Client: The target is UviB-like protein: MDEMIRAALSQGLGYGMFACLLVYVLRTTGIREANYQNLLDKMTDKFNIVEDIKEDVKEIKREIERK

The starting minibinder is: NDDDEEVDERIQEAADTVSRRIDIAIAGFYEQIREIRRLGRAAIEEGASEETREAIVSLLENAFTSLLVKVGVPLAYLADSIQEILEEAEEEND

Predicted starting complex, target first:
């Protein structure tokens, strides 16, 4: 359980590192703008879904906890 | 030109593969949530103890932690794959 909690705390850093690495790589390689924007949009959609899920988890937690 | 299109296609294919893995992880998480909410509703209806409710919340937190790992690992793999694809293209031009 402690290892899973530690992993959860570091996942925000993992997402940030991926975003920075992706932007860095795309800027330095000359990948066409349309392809890079499509990749970035697709991955941004996943981040937004995970953030929505995070909020849903908080709400479900409140529902299960009394008052 | 043609090499650039091949690189773009390899990167897009890697991104599509990772996207499908993340979608599967998200779908699996919603299945877990459906069951955890059922347990939570039953616990509330039965007047379950605070300890029982905390155990159900722990199941929820563990499921979310598992989701974060199942999303984060493929994303790290994608970043590494993109770097490898670009490095291979650089070597080919030498």
């Amino acid at each position: 359980m402690d290892e899973m909690i530690r992993a959860a705390l570091s996942q925000g850093l993992g997402y940030g590192m991926f975003a920075c690495l992706l932007v860095y790589v795309l800027r330095t390689t000359g990948i066409r703008e349309a392809n890079y924007q499509n990749l970035l949009d697709k991955m941004t959609d996943k981040f937004n879904i995970v953030e929505d899920i995070k909020e849903d988890v908080k709400e479900i937690k409140r529902e299960i906890e009394r008052k | 030109n043609d090499d650039d299109e091949e690189v773009d296609e390899r990167i897009q294919e890697a991104a599509d593969t990772v996207s499908r893995r993340i979608d599967i992880a998200i779908a699996g998480f919603y299945e877990q949530i459906r069951e955890i909410r059922r347990l939570g509703r039953a616990a509330i209806e039965e007047g379950a103890s605070e300890e029982t409710r905390e155990a159900i919340v722990s199941l929820l937190e563990n499921a979310f932690t598992s989701l974060l790992v199942k999303v984060g690992v493929p994303l790290a793999y994608l970043a590494d794959s993109i770097q490898e694809i670009l490095e291979e293209a650089e070597e080919e031009n030498d």

Consultant: All structures and binding effects discussed here are computed predictions, not measurements.

Client: The first mutant is A79L/L86N. Binder A79 rests against target F18 and L21, and binder L86 against V25 and T29. How does it fare?

Consultant: It ranks better than the start and becomes the incumbent. L79 also reaches target L22 and V25, while N86 keeps only T29. Leucine probably fills this hydrophobic patch more fully than alanine, though the two mutations are not tested apart.

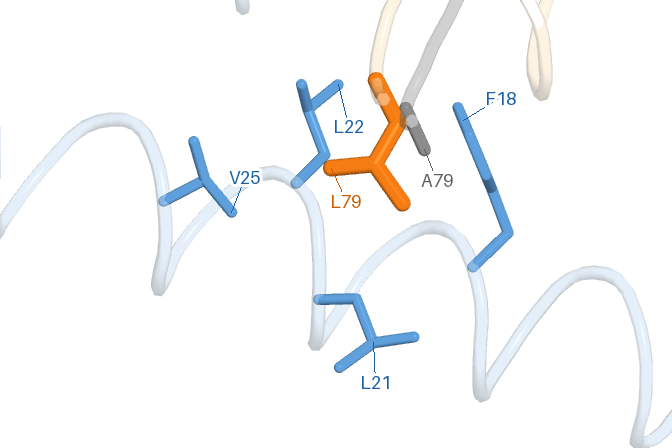
A79L is shown with the old side chain in gray, the new in orange, and target F18, L21, L22 and V25 in blue. Each close-up shows one of several predicted models, with close polar atoms joined by dashes; the description keeps to bonds found in a majority of the models.

Client: What about A15G/V57N/L75S? In that order, the old residues touch target L39; K61 and I64; and F18 and F47.

Consultant: Predicted affinity increases, so all three carry forward. G15 only grazes L39, N57 and S75 keep their partners, and binder V71 gains target F47 and V50. Smaller side chains may let the helices settle differently, but the contacts offer no clear explanation.

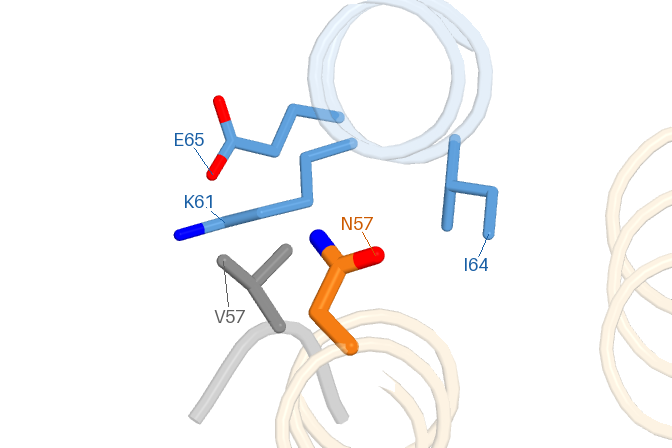
V57N is shown with target K61, I64 and E65.

Client: And G15Y/N86I? The glycine skims target L39, and the asparagine meets T29.

Consultant: This is expected to be a weaker binder than the incumbent. Y15 reaches target L39, K42 and M43, and I86 adds I31, but binder D16 loses its salt bridge to K42. The bulky ring may disturb its neighbors.

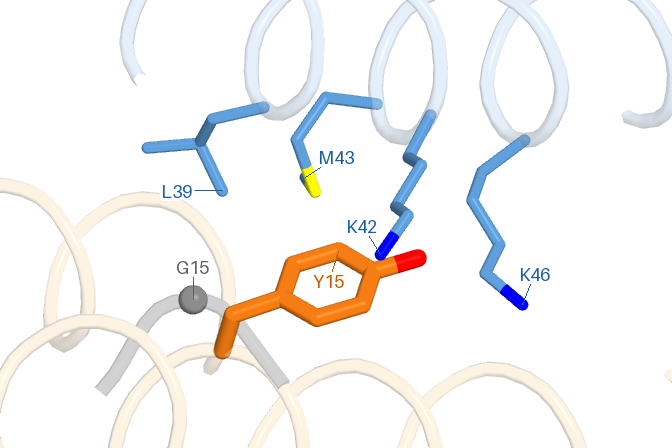
G15Y is shown with target L39, K42, M43 and K46.

Client: Next is L60V/L79A. Binder L60 lies against target V57, I60 and K61, and L79 against M1, F18, L21 and L22.

Consultant: Predicted affinity decreases sharply. V60 loses I60, and A79 retains only L21. Both mutations remove hydrophobic surface, with the larger loss at 79, which makes it the likelier cause.

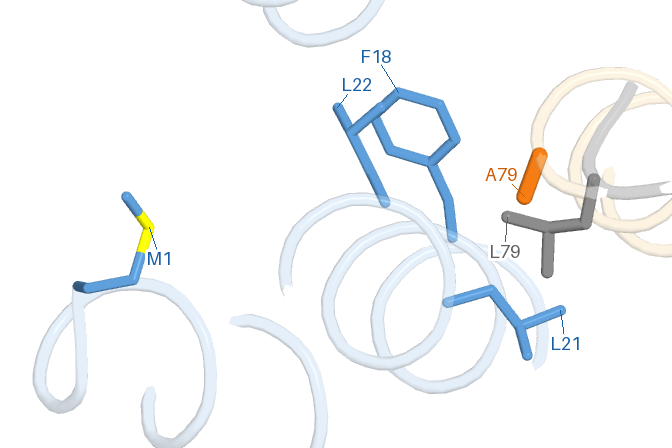
L79A is shown with target M1, F18, L21 and L22.

Client: What does R37S/R53E do? Binder R37 contacts target I60, while R53 touches I64 and K67 and hydrogen-bonds to the I64 backbone.

Consultant: The pair is predicted to be strongly deleterious. S37 has no lasting contact, and E53 keeps only its packing against I64. Arginine offers a long nonpolar stem and a hydrogen-bond-donating tip, and neither replacement is likely to supply both.

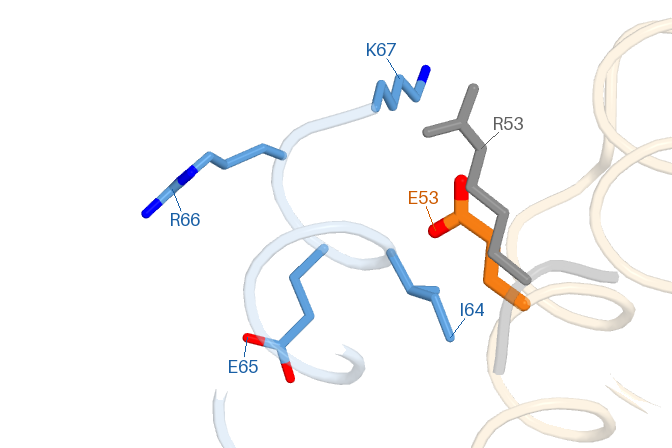
R53E is shown with target I64, E65, R66 and K67.

Client: Consider S19I/E50D. Binder S19 hydrogen-bonds to target K46, and E50 has no regular partner.

Consultant: It is expected to be a stronger binder and takes over as incumbent. I19 nestles against target K42, M43 and K46, and D50 forms a salt bridge with K67. Lysine stems are nonpolar, so together with methionine they plausibly make a good seat for isoleucine. Either mutation could contribute.

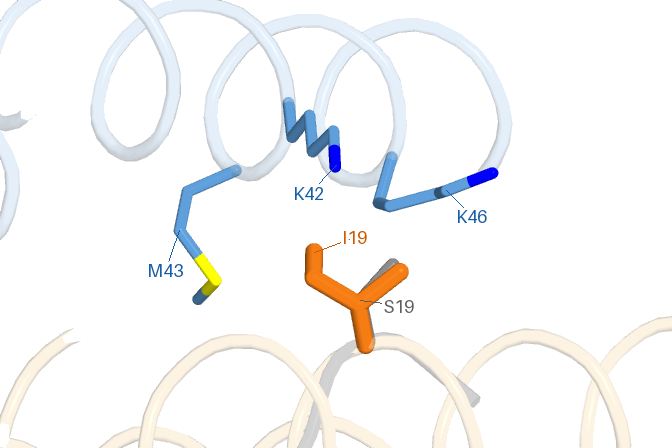
S19I is shown with target K42, M43 and K46.

Client: How about V7M/D50E? Binder V7 makes no consistent contact, and D50 pairs with target K67.

Consultant: It ranks about level, and the incumbent stays. M7 reaches target T29 and I31, while E50 gives up the salt bridge. The effects may cancel, or both may be minor.

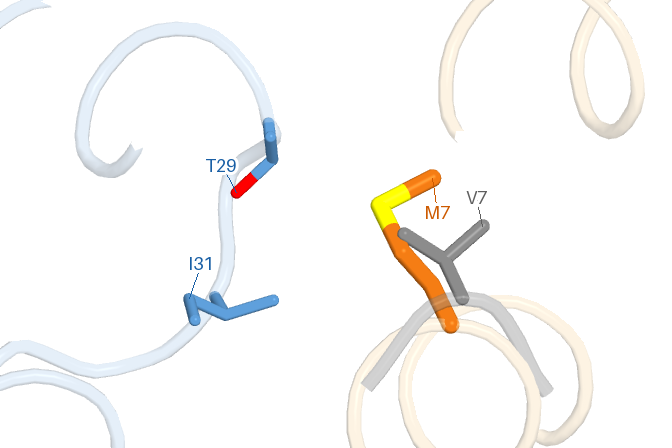
V7M is shown with target T29 and I31.

Client: Then F64S/A76P. Binder F64 sits against target I53, K54 and V57, and A76 against R6.

Consultant: It ranks far worse, and no reliable binding arrangement emerges. Serine removes a large aromatic surface, and proline tends to break a helix, so either could be responsible.

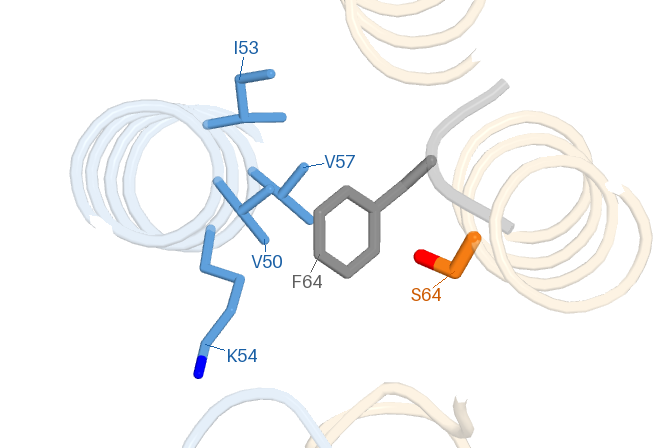
F64S is shown with target V50, I53, K54 and V57.

Client: What happens with L78M/I82F? Binder L78 touches target L39 and M43, and I82 touches V25 and L26.

Consultant: Predicted affinity decreases. M78 trades L39 for L22, F82 adds L22 and L39, and binder V18 loses target M43. This hydrophobic region may already be well filled, so extra bulk could displace existing packing.

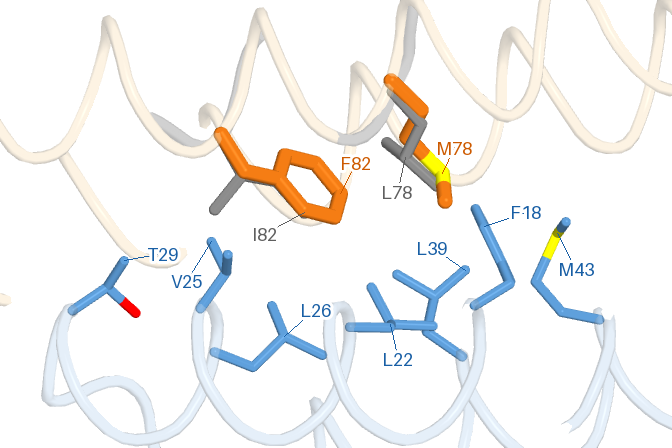
L78M/I82F is shown with target F18, L22, V25, L26, T29, L39 and M43.

Client: And D16N/R37S? Binder D16 has a salt bridge to target K42, and R37 leans on I60.

Consultant: The combination is predicted to be deleterious. Both new residues only brush those partners. Losing the charge at 16, the reach at 37, or both could account for it.

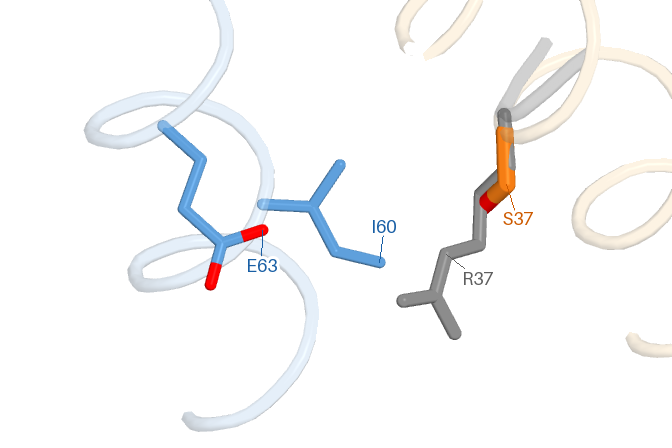
R37S is shown with target I60 and E63.

Client: Take G40A/L79H. Binder G40 just grazes target I64, while L79 contacts I5, F18, L21 and L22.

Consultant: This is expected to be a much weaker binder. The binder shifts on the target, with A40 meeting I64 and H79 touching only M17 and L21. A polar ring probably suits this greasy patch poorly, though the added methyl at 40 may also matter.

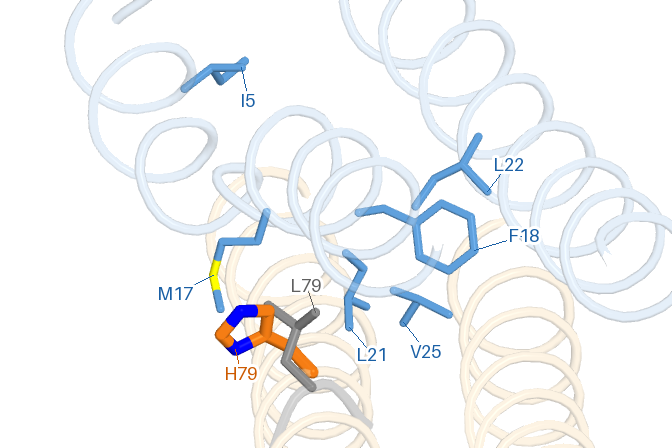
L79H is shown with target I5, M17, F18, L21, L22 and V25.

Client: What of R37V/E61D? Binder R37 touches target I60, and E61 forms a salt bridge with K61.

Consultant: It ranks worse than the incumbent. Both interactions survive, but binder I33 loses target I60 and D50 loses K67. The shorter side chains may subtly reposition this end of the interface.

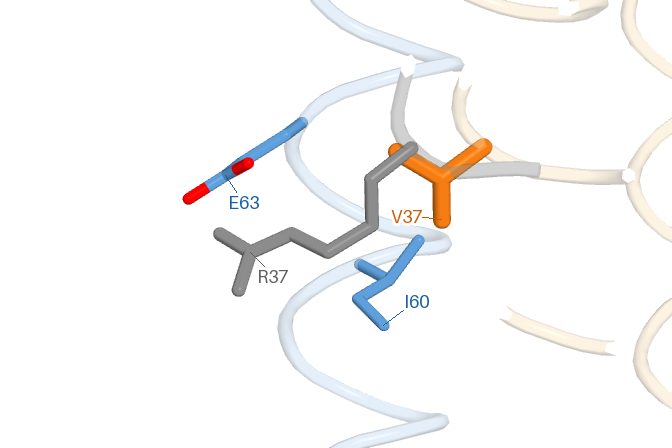
R37V is shown with target I60 and E63.

Client: Now Q12G/L68G. Binder Q12 scarcely meets target N35, and L68 lies against Q11 and G12.

Consultant: Predicted affinity decreases. Neither glycine holds a contact, and binder S75 loses target F47. Removing leucine probably leaves a gap, and glycines can also loosen helices.

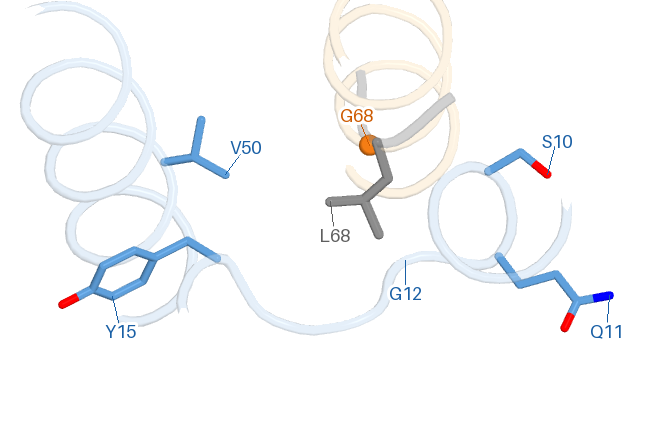
L68G is shown with target S10, Q11, G12, Y15 and V50.

Client: How does D8Y/R37L compare? Binder D8 touches target I31 and hydrogen-bonds to N35, and R37 rests on I60.

Consultant: It is expected to be a weaker binder. Y8 touches N35 but loses I31 and the hydrogen bond, while L37 keeps I60. Tyrosine may be too large here, and merely touching I60 may not be enough at 37.

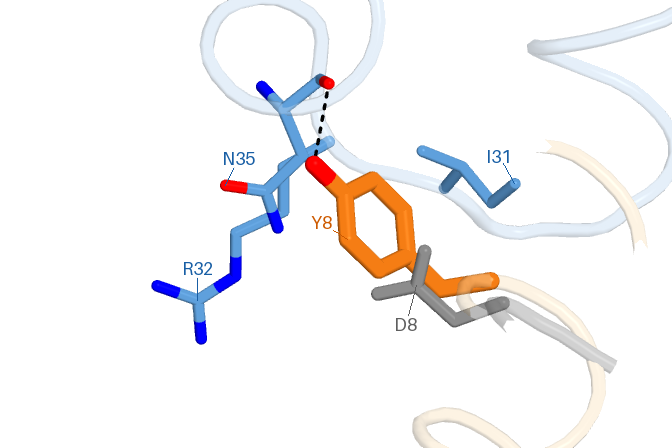
D8Y is shown with target I31, R32 and N35.

Client: And D8A/I33N? Binder D8 again starts with target I31 and N35, and I33 contacts I60.

Consultant: The pair is predicted to be beneficial, giving a new incumbent. A8 fits against I31 and N35, while N33 hardly reaches I60. Binder V7, I44 and L79 gain target I31, I64 and V25, respectively. A small, helix-favoring alanine may allow a closer fit, but its share is not isolated.

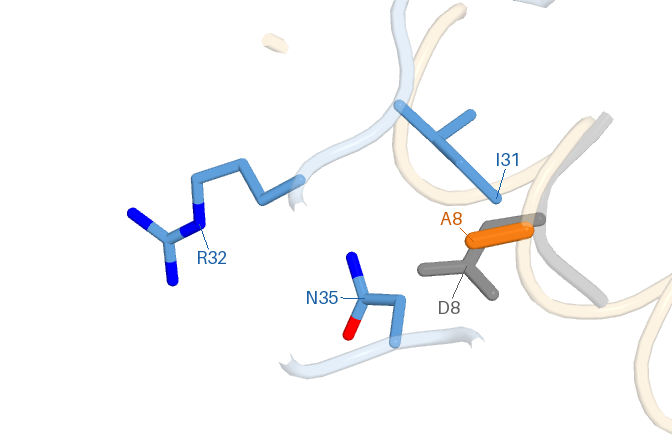
D8A is shown with target I31, R32 and N35.

Client: Next, E61D/F64N. Binder E61 pairs with target K61, and F64 covers I53, K54 and V57.

Consultant: Predicted affinity decreases steeply, and the modelled complex is too uncertain to assign contacts. E61D earlier left the interface largely intact, whereas both mutants lacking F64 lose a dependable placement. That suggests the aromatic ring is an anchor.

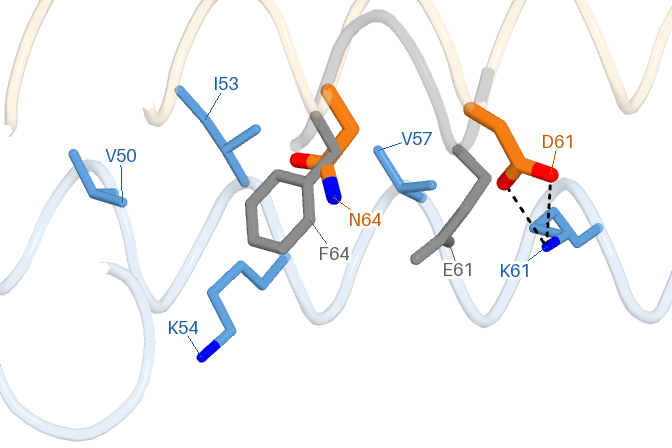
E61D/F64N is shown with target V50, I53, K54, V57 and K61.

Client: What about R37K/L60V? Binder R37 now both touches target I60 and forms a salt bridge with E63, while L60 meets V57 and I60.

Consultant: This is predicted to be neutral, so the incumbent remains. K37 keeps I60 without the salt bridge, and V60 contacts V57 and K61. Lysine may preserve enough length and charge. The apparent tolerance for valine also points to L79A as the main problem in L60V/L79A.

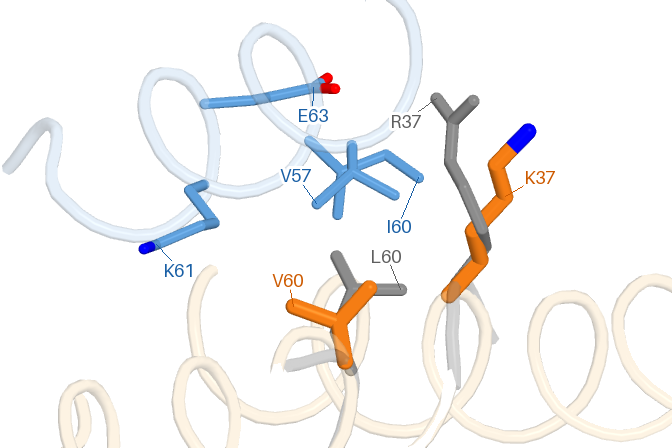
R37K/L60V is shown with target V57, I60, K61 and E63.

Client: Then I19L/D80L. Binder I19 sits among target K42, M43 and K46, and D80 lies near the like-charged D2.

Consultant: It ranks worse. L19 keeps the same partners and L80 finds none, while binder L68 loses target Q11 and G12, and A76 loses R6. Any relief of repulsion seems outweighed, though the contacts do not show which mutation is responsible.

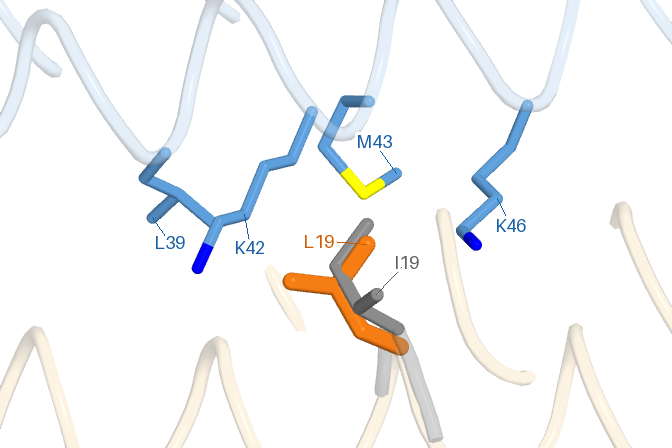
I19L is shown with target L39, K42, M43 and K46.

Client: And I19L/L68G/V73F? Binder I19 has those same neighbors, L68 touches target Q11 and G12, and V73 touches R6.

Consultant: The trio is predicted to be deleterious. L19 retains its contacts and F73 adds target S10, but G68 only skims L9, S10 and Q11. A gap at 68 would fit both mutants carrying that glycine, although I19L also appears in two that rank worse.

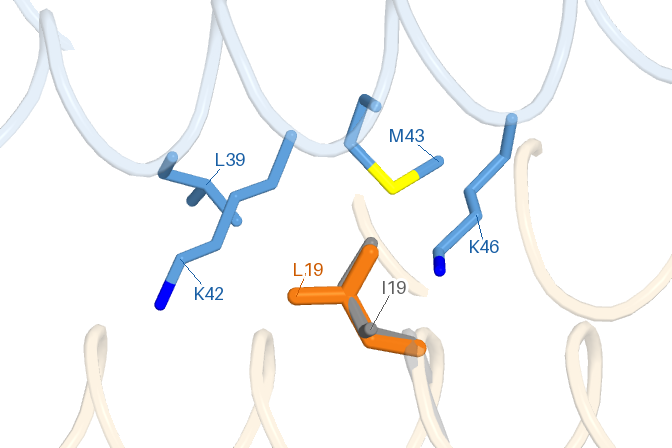
I19L is shown with target L39, K42, M43 and K46.

Client: Which design is best overall?

Consultant: The incumbent, which carries D8A/A15G/S19I/I33N/E50D/V57N/L75S/A79L/L86N. It ranks far better than the start, and its interface is predicted with confidence. Its sequence is: NDDDEEVAERIQEAGDTVIRRIDIAIAGFYEQNREIRRLGRAAIEEGASDETREAINSLLENAFTSLLVKVGVPSAYLLDSIQEINEEAEEEND

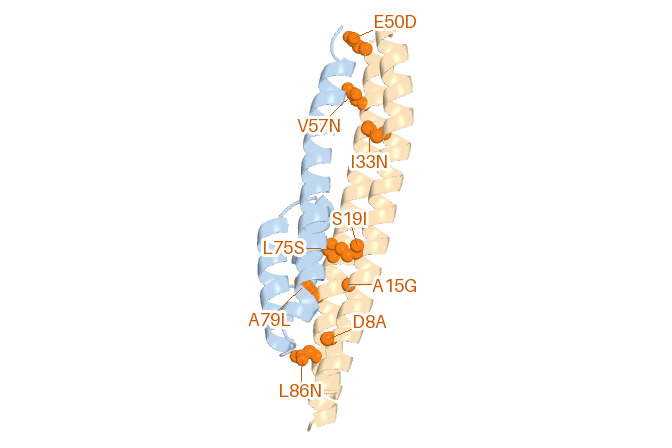
The final complex is shown with the target in pale blue, the binder in pale orange, and side chains that differ from the start as orange spheres.

Client: What does this target want from a binder?

Consultant: The predictions favor well-fitted hydrophobic side chains along the target's helices. The clearest cases are binder L79, against target F18, L21, L22 and V25, and the aromatic F64, against I53, K54 and V57. They also support isoleucine at binder 19 beside target M43 and its neighboring lysines, leucine at 68, and medium-sized aliphatic residues at 78 and 82.

Among charged positions, they favor a long basic residue at binder 37 near target I60 and E63, arginine at 53 reaching the I64 backbone, and glutamate at 61 opposite K61. Small residues appear to suit binder 8 and 15.

They argue against small or polar replacements at 64 and 79, glycine at 68, proline within a helix, and bulky rings at 8, 15 or 82. Because the mutations come in combinations, each preference is an inference, and extra contacts alone do not ensure higher predicted affinity.